Student: The target is an S1 motif domain-containing protein from Gammaproteobacteria. The site spans several strands, a loop and nearby helical residues, and the binder is a 64-residue minibinder.

Target: MTERRAEDASRDLVAAYKCRFMADHVGEEFEGMVSGVTAFGLFITLDQGLVDGLIHVSSLKNDYYHYDPVMQRLTAEHSQERFALGDRMMVKVVRVDVQDRKIDFELVCRV

Starting binder: GSNLSREERFELAIARFRSYLREFLELIGIDDDDEIDAIIDNRIDAAEDDRDGFMEFYERYYEQ

Structure prediction before any mutation:
Amino acid sequence: MTERRAEDASRDLVAAYKCRFMADHVGEEFEGMVSGVTAFGLFITLDQGLVDGLIHVSSLKNDYYHYDPVMQRLTAEHSQERFALGDRMMVKVVRVDVQDRKIDFELVCRV
Amino acid sequence: GSNLSREERFELAIARFRSYLREFLELIGIDDDDEIDAIIDNRIDAAEDDRDGFMEFYERYYEQ
Repeated sequence: MTERRAEDASRDLVAAYKCRFMADHVGEEFEGMVSGVTAFGLFITLDQGLVDGLIHVSSLKNDYYHYDPVMQRLTAEHSQERFALGDRMMVKVVRVDVQDRKIDFELVCRV
Repeated sequence: GSNLSREERFELAIARFRSYLREFLELIGIDDDDEIDAIIDNRIDAAEDDRDGFMEFYERYYEQ
């Protein structure tokens, strides 16, 4: 195994442990920061790099969201609420898929 | 070769995303199948309108 593959395997093990930890915390709320913005949702990194997860755009307030890839921003058409890289928020853990190492959040509130 | 074509990869990603999003919507309390279908169809339309953007999202969420 190359050094790169050994590093990838170690990172995968850490991600799996973090995800397994979060599986015991479904329904709980955590503070984090927007670390990615897409037309399909917001990637959130919880404080201290605990885990990364996704707020699906479909779970945001009932509105039409416009994605600006240059500004890395989602903007609600009617409410004009904006979500951008670096925004801080409280999120609730909705689903943890340990096998695929995916975590889904819902937005609780802005911080 | 044995690897899927770009079109085939997109179609598989769409199928996986559709299934995963349906489960998510049910978990957050949406129980009307017609409403769920409409939401999913809207998101798939967005993916068709920007396939490269969708695949970047998909790879970060499902393959990372």

Tutor: The structures are computed, and each effect on binding is a model's judgement of the interface, not a measurement. Each design is compared with the best so far, the template.

Student: Leu27, in the binder's first helix, packs against target Arg95. Is a design with alanine in place of Leu27 worse at binding?

Tutor: Yes, it is predicted to be far worse. Alanine only grazes target Val94 and Arg95, and binder Tyr20 and Arg43 each lose a contact. These losses may contribute, but hardly explain so large a drop.

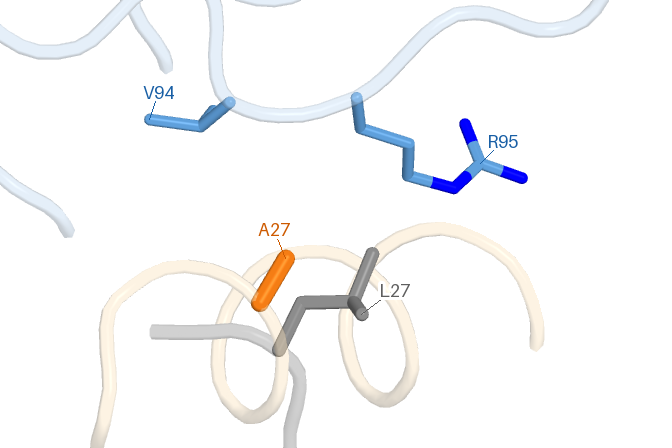
Alanine in place of Leu27 by target Val94 and Arg95, with the old side chain gray, the new orange and target residues blue. Only one of the repeated predictions is pictured each time, with dashes for its possible hydrogen bonds; only those that persist from model to model count as bonds in the text.

Student: Phe17, in that helix, just brushes target Phe40. How is binding affected by tyrosine in place of Phe17?

Tutor: Positively, in the prediction, and this becomes the template. Tyrosine also just brushes Phe40, so the contacts don't explain the gain.

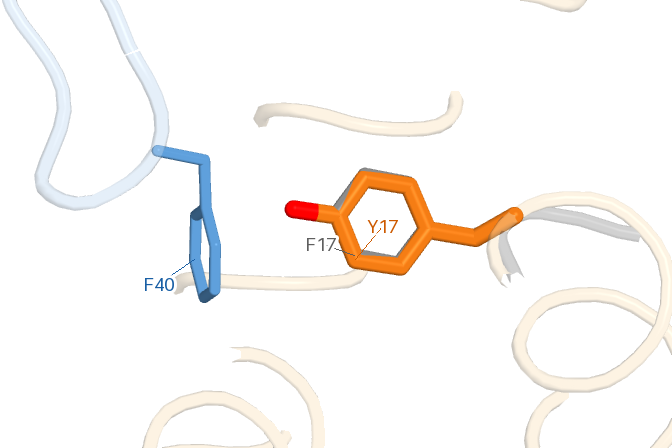
Tyrosine in place of Phe17, with target Phe40.

Student: Nearby, Tyr20 packs on target Arg95 and Lys102, with a backbone hydrogen bond to Arg95. Does serine in place of Tyr20 make the binder less effective?

Tutor: No, it is predicted to be more effective, and serine joins Tyr17 in the template. It keeps the backbone bond and adds hydrogen bonds to Arg95 and Lys102, while binder Tyr61 gains packing and a hydrogen bond with target His56. A smaller polar group probably suits these charged neighbours better than a ring.

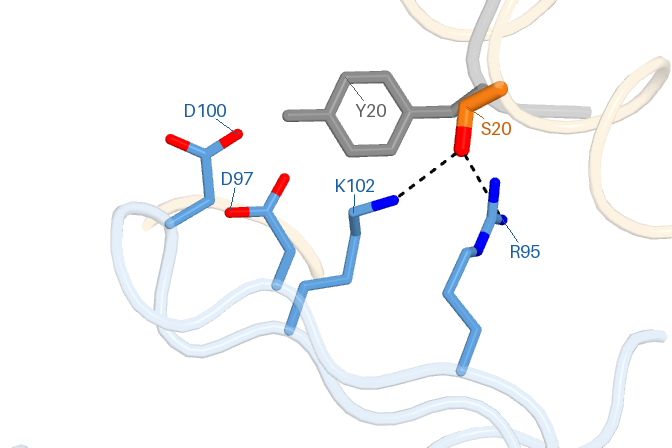
Serine in place of Tyr20, with target Arg95, Asp97, Asp100 and Lys102.

Student: Tyr61, in the third helix, packs on target Phe43, Leu54, His56 and Lys102, and hydrogen-bonds to His56 and Asp104. Characterise the outcome of leucine in place of Tyr61.

Tutor: Greatly impaired binding is predicted, with no reliable placement of the binder. Leucine lacks both ring and hydroxyl, and this partly greasy, partly polar patch probably favors having both.

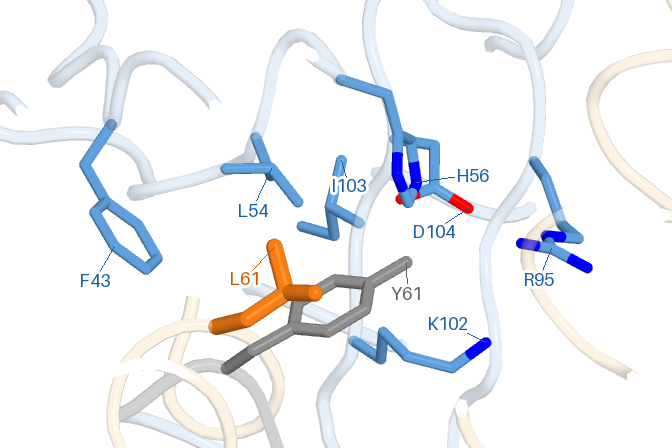
Leucine in place of Tyr61, laid onto the template's pose, with target Phe43, Leu54, His56, Lys102 and Asp104.

Student: First-helix Phe24 lies against target His56, Ser59, Val94 and Asp104. Does tyrosine in place of Phe24 weaken binding?

Tutor: No, predicted binding is about unchanged. The packing stays, and tyrosine adds hydrogen bonds to target Ser59 and the Phe105 backbone. They may only repay the cost of taking the hydroxyl out of water.

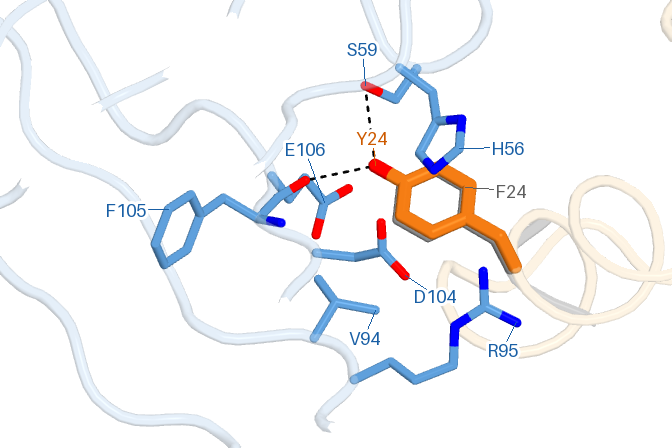
Tyrosine in place of Phe24, with target His56, Ser59, Val94, Asp104 and Phe105.

Student: Ser20 hydrogen-bonds to target Arg95 and Lys102. Is a design with asparagine in place of Ser20 a worse binder?

Tutor: No, it is predicted to be roughly equivalent. Asparagine keeps the Arg95 bonds but not the Lys102 bond, and other contacts shift. Either compact polar residue seems to serve.

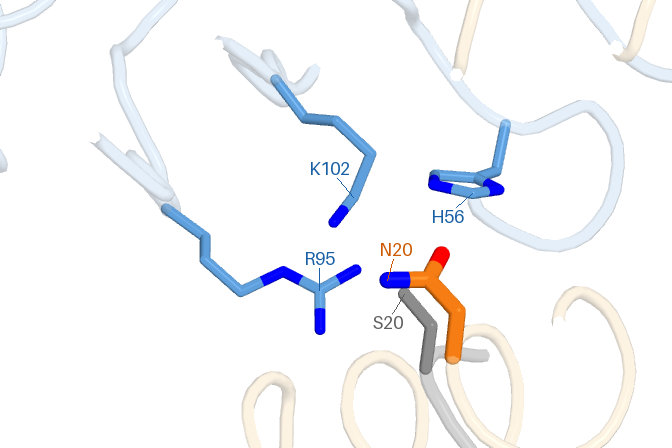
Asparagine in place of Ser20, with target His56, Arg95 and Lys102.

Student: Ile28, in the first helix, touches target Ser59, Val94 and Glu106. What does tryptophan in place of Ile28 do to binding?

Tutor: Very little, by the prediction. Tryptophan packs on Ser59 and hydrogen-bonds to Glu106, while Val94 packing and binder Ser20's bonds to Arg95 disappear. Gains and losses may cancel.

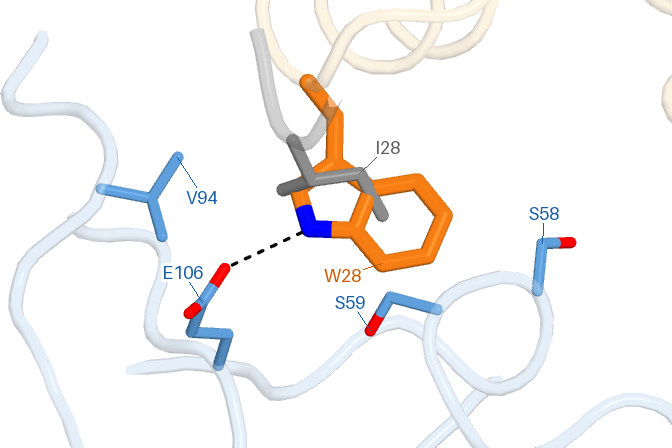
Tryptophan in place of Ile28, with target Ser58, Ser59, Val94 and Glu106.

Student: Leu27 still rests on target Arg95. Does serine in place of Leu27 make the binder less effective?

Tutor: No, it is modelled as about equally effective, although serine scarcely reaches Arg95 and binder Ser20 loses its bonds there. Leucine's packing thus seems dispensable here. Alanine went into an earlier template, which may matter, but the contacts don't explain the difference.

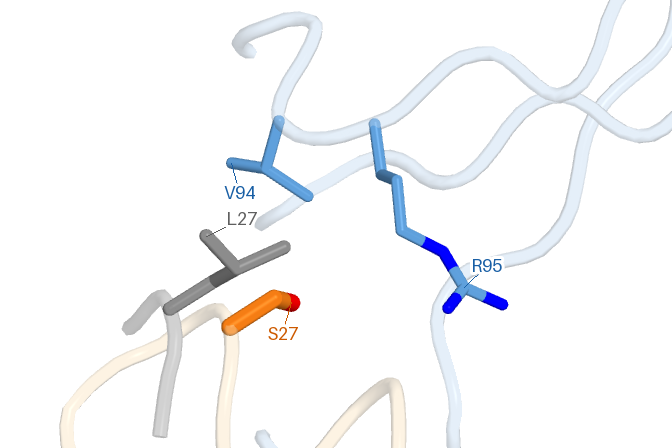
Serine in place of Leu27, with target Val94 and Arg95.

Student: Characterise the outcome of aspartate in place of Leu27, at that same contact with target Arg95.

Tutor: Essentially unchanged binding is predicted. Aspartate packs on Arg95 and forms a salt bridge with it, but Ser20's bonds to that arginine go, perhaps offsetting the gain.

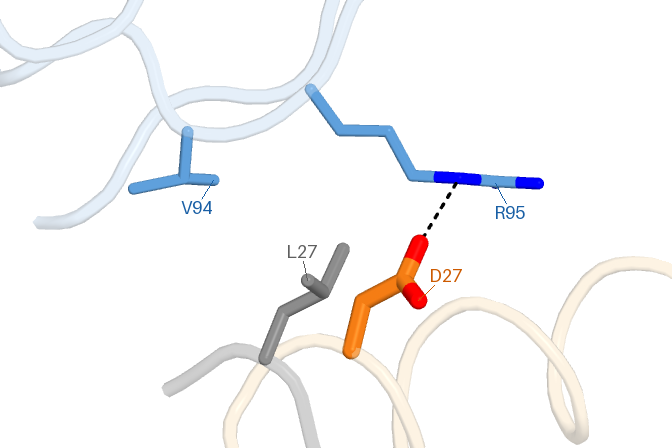
Aspartate in place of Leu27, with target Val94 and Arg95.

Student: Third-helix Tyr62 leans on target Lys102. Does histidine in place of Tyr62 weaken binding?

Tutor: No, computed binding stays about level. Histidine touches both Lys102 and target Asp100, so a smaller ring appears sufficient.

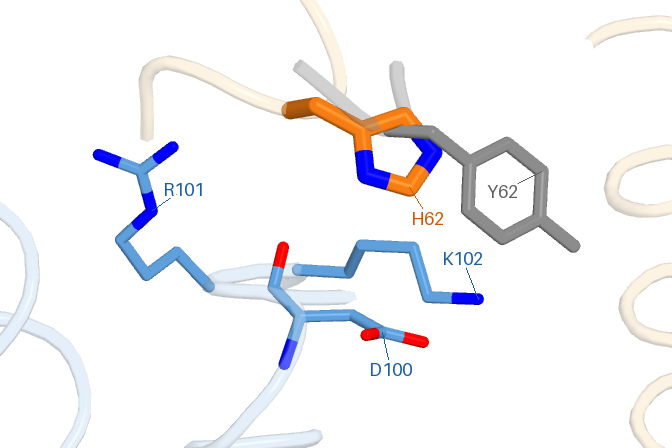
Histidine in place of Tyr62, with target Asp100, Arg101 and Lys102.

Student: Phe54, in the same helix, packs on target Phe40. Is a design with tyrosine in place of Phe54 worse?

Tutor: Yes, far worse in the prediction, which finds no dependable binding position. The only addition is a hydroxyl, which may lack room or a partner in this nonpolar contact.

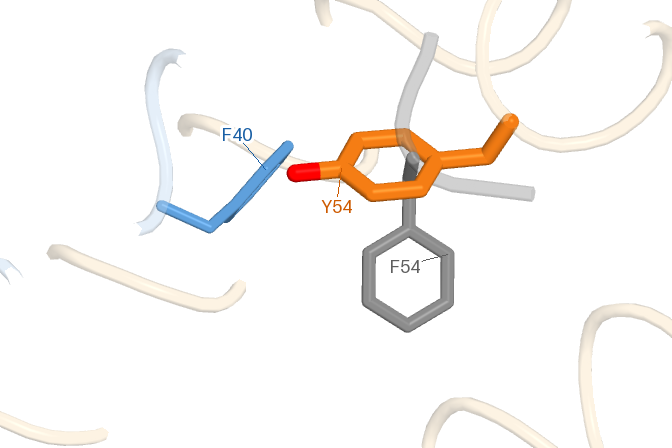
Tyrosine in place of Phe54, laid onto the template's pose, with target Phe40.

Student: Second-helix Arg43 packs on target Val57 and hydrogen-bonds to the Ala39 backbone. How is binding affected by leucine in place of Arg43?

Tutor: It isn't, really, according to the model. Leucine keeps the Val57 packing without the hydrogen bond, suggesting that neither that bond nor the charge is essential.

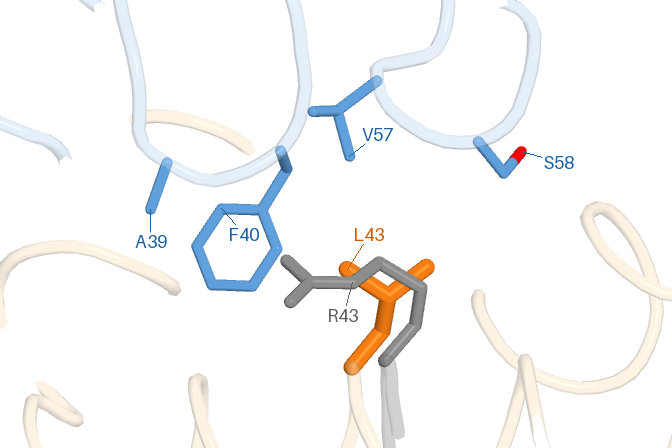
Leucine in place of Arg43, with target Ala39, Phe40, Val57 and Ser58.

Student: Ala47, in that helix, sits against target Phe40. Does tryptophan in place of Ala47 make the binder less effective?

Tutor: Yes, it is predicted to be much less effective, and no trustworthy complex emerges. A space that fits a methyl group probably cannot hold a double ring.

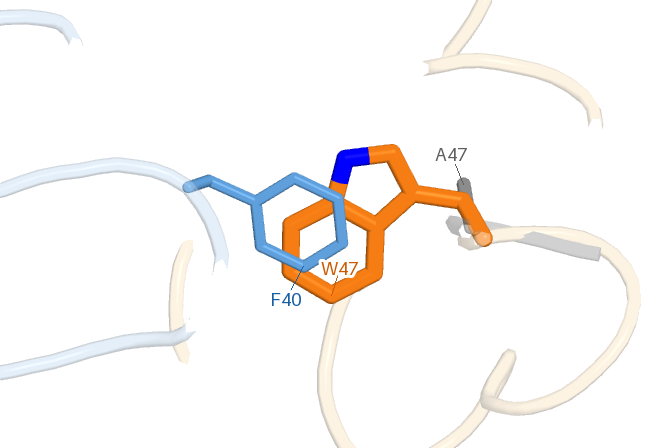
Tryptophan in place of Ala47, laid onto the template's pose, with target Phe40.

Student: Characterise the outcome of valine in place of Ala47, again facing target Phe40.

Tutor: Severely impaired binding is predicted. Valine still touches Phe40, but binder Ala46 no longer does, and binder Arg43 and Arg60 lose their bonds to the target backbone. Even modest bulk seems to upset the fit, and valine also suits helices less well.

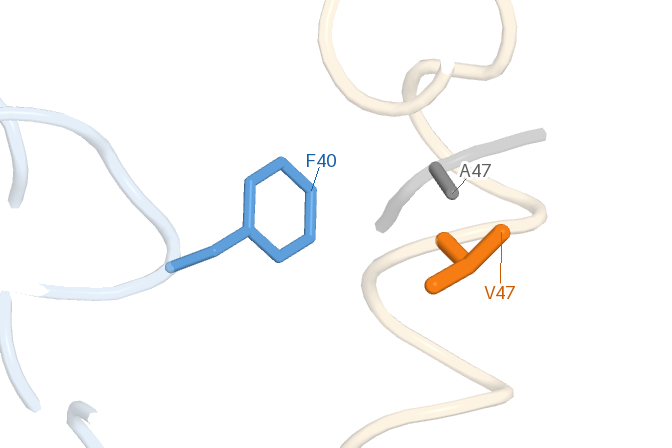
Valine in place of Ala47, with target Phe40.

Student: Third-helix Arg60 packs on target Phe43 and hydrogen-bonds to the Ser35 backbone. Does tryptophan in place of Arg60 weaken binding?

Tutor: Yes, predicted binding is weaker. Tryptophan packs on target Gly36 and Phe43, but the Ser35 bond goes, as does binder Tyr61's bond to target His56. Extra packing apparently cannot replace them.

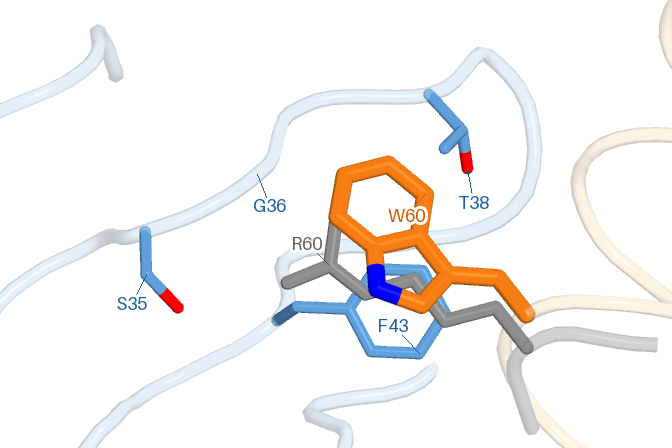
Tryptophan in place of Arg60, with target Ser35, Gly36, Thr38 and Phe43.

Student: Phe57, a turn away, packs on target Phe40, Phe43 and Leu54. Is a design with tryptophan in place of Phe57 worse?

Tutor: Yes, it is predicted to be far worse. Tryptophan keeps those partners and adds target Thr38, but binder Leu21, Ala46 and Arg60 lose contacts with target His56, Phe40 and Ser35, respectively. The larger ring probably nudges the binder out of position.

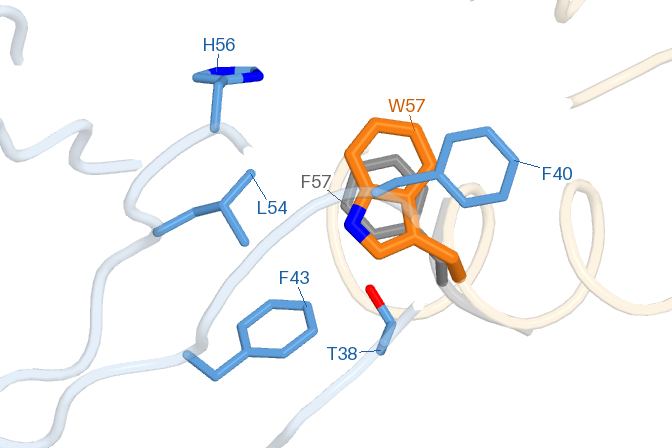
Tryptophan in place of Phe57, with target Thr38, Phe40, Phe43, Leu54 and His56.

Student: Which design is best overall?

Tutor: The one with tyrosine in place of Phe17 and serine in place of Tyr20. Its modelled interface is confident, and it is predicted to bind far better than the start.

Final binder: GSNLSREERFELAIARYRSSLREFLELIGIDDDDEIDAIIDNRIDAAEDDRDGFMEFYERYYEQ

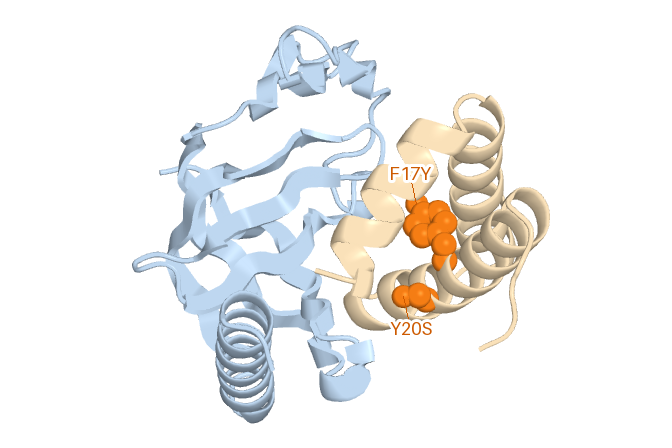
The final complex, with the target pale blue, the binder pale orange and the changed side chains as orange spheres.

Student: So what does this target want from a binder?

Tutor: The predictions favor a close nonpolar fit around target Phe40, Phe43 and Leu54, supplied by binder Ala47, Phe54 and Phe57. Beside it, they favor Tyr61, pairing a ring with hydrogen bonds to target His56 and Asp104, and Arg60, reaching the target's Ser35 backbone. On the first helix, they prefer tyrosine at 17 and a compact polar residue at 20, facing target Arg95, and accept either phenylalanine or tyrosine at 24.

Binder positions 28, 43 and 62 tolerate the edits tried, and 27 accepts serine or aspartate, though alanine there fares badly in the starting design. The predictions argue against extra bulk at 47 or 57, a hydroxyl at 54, tryptophan at 60 and leucine at 61.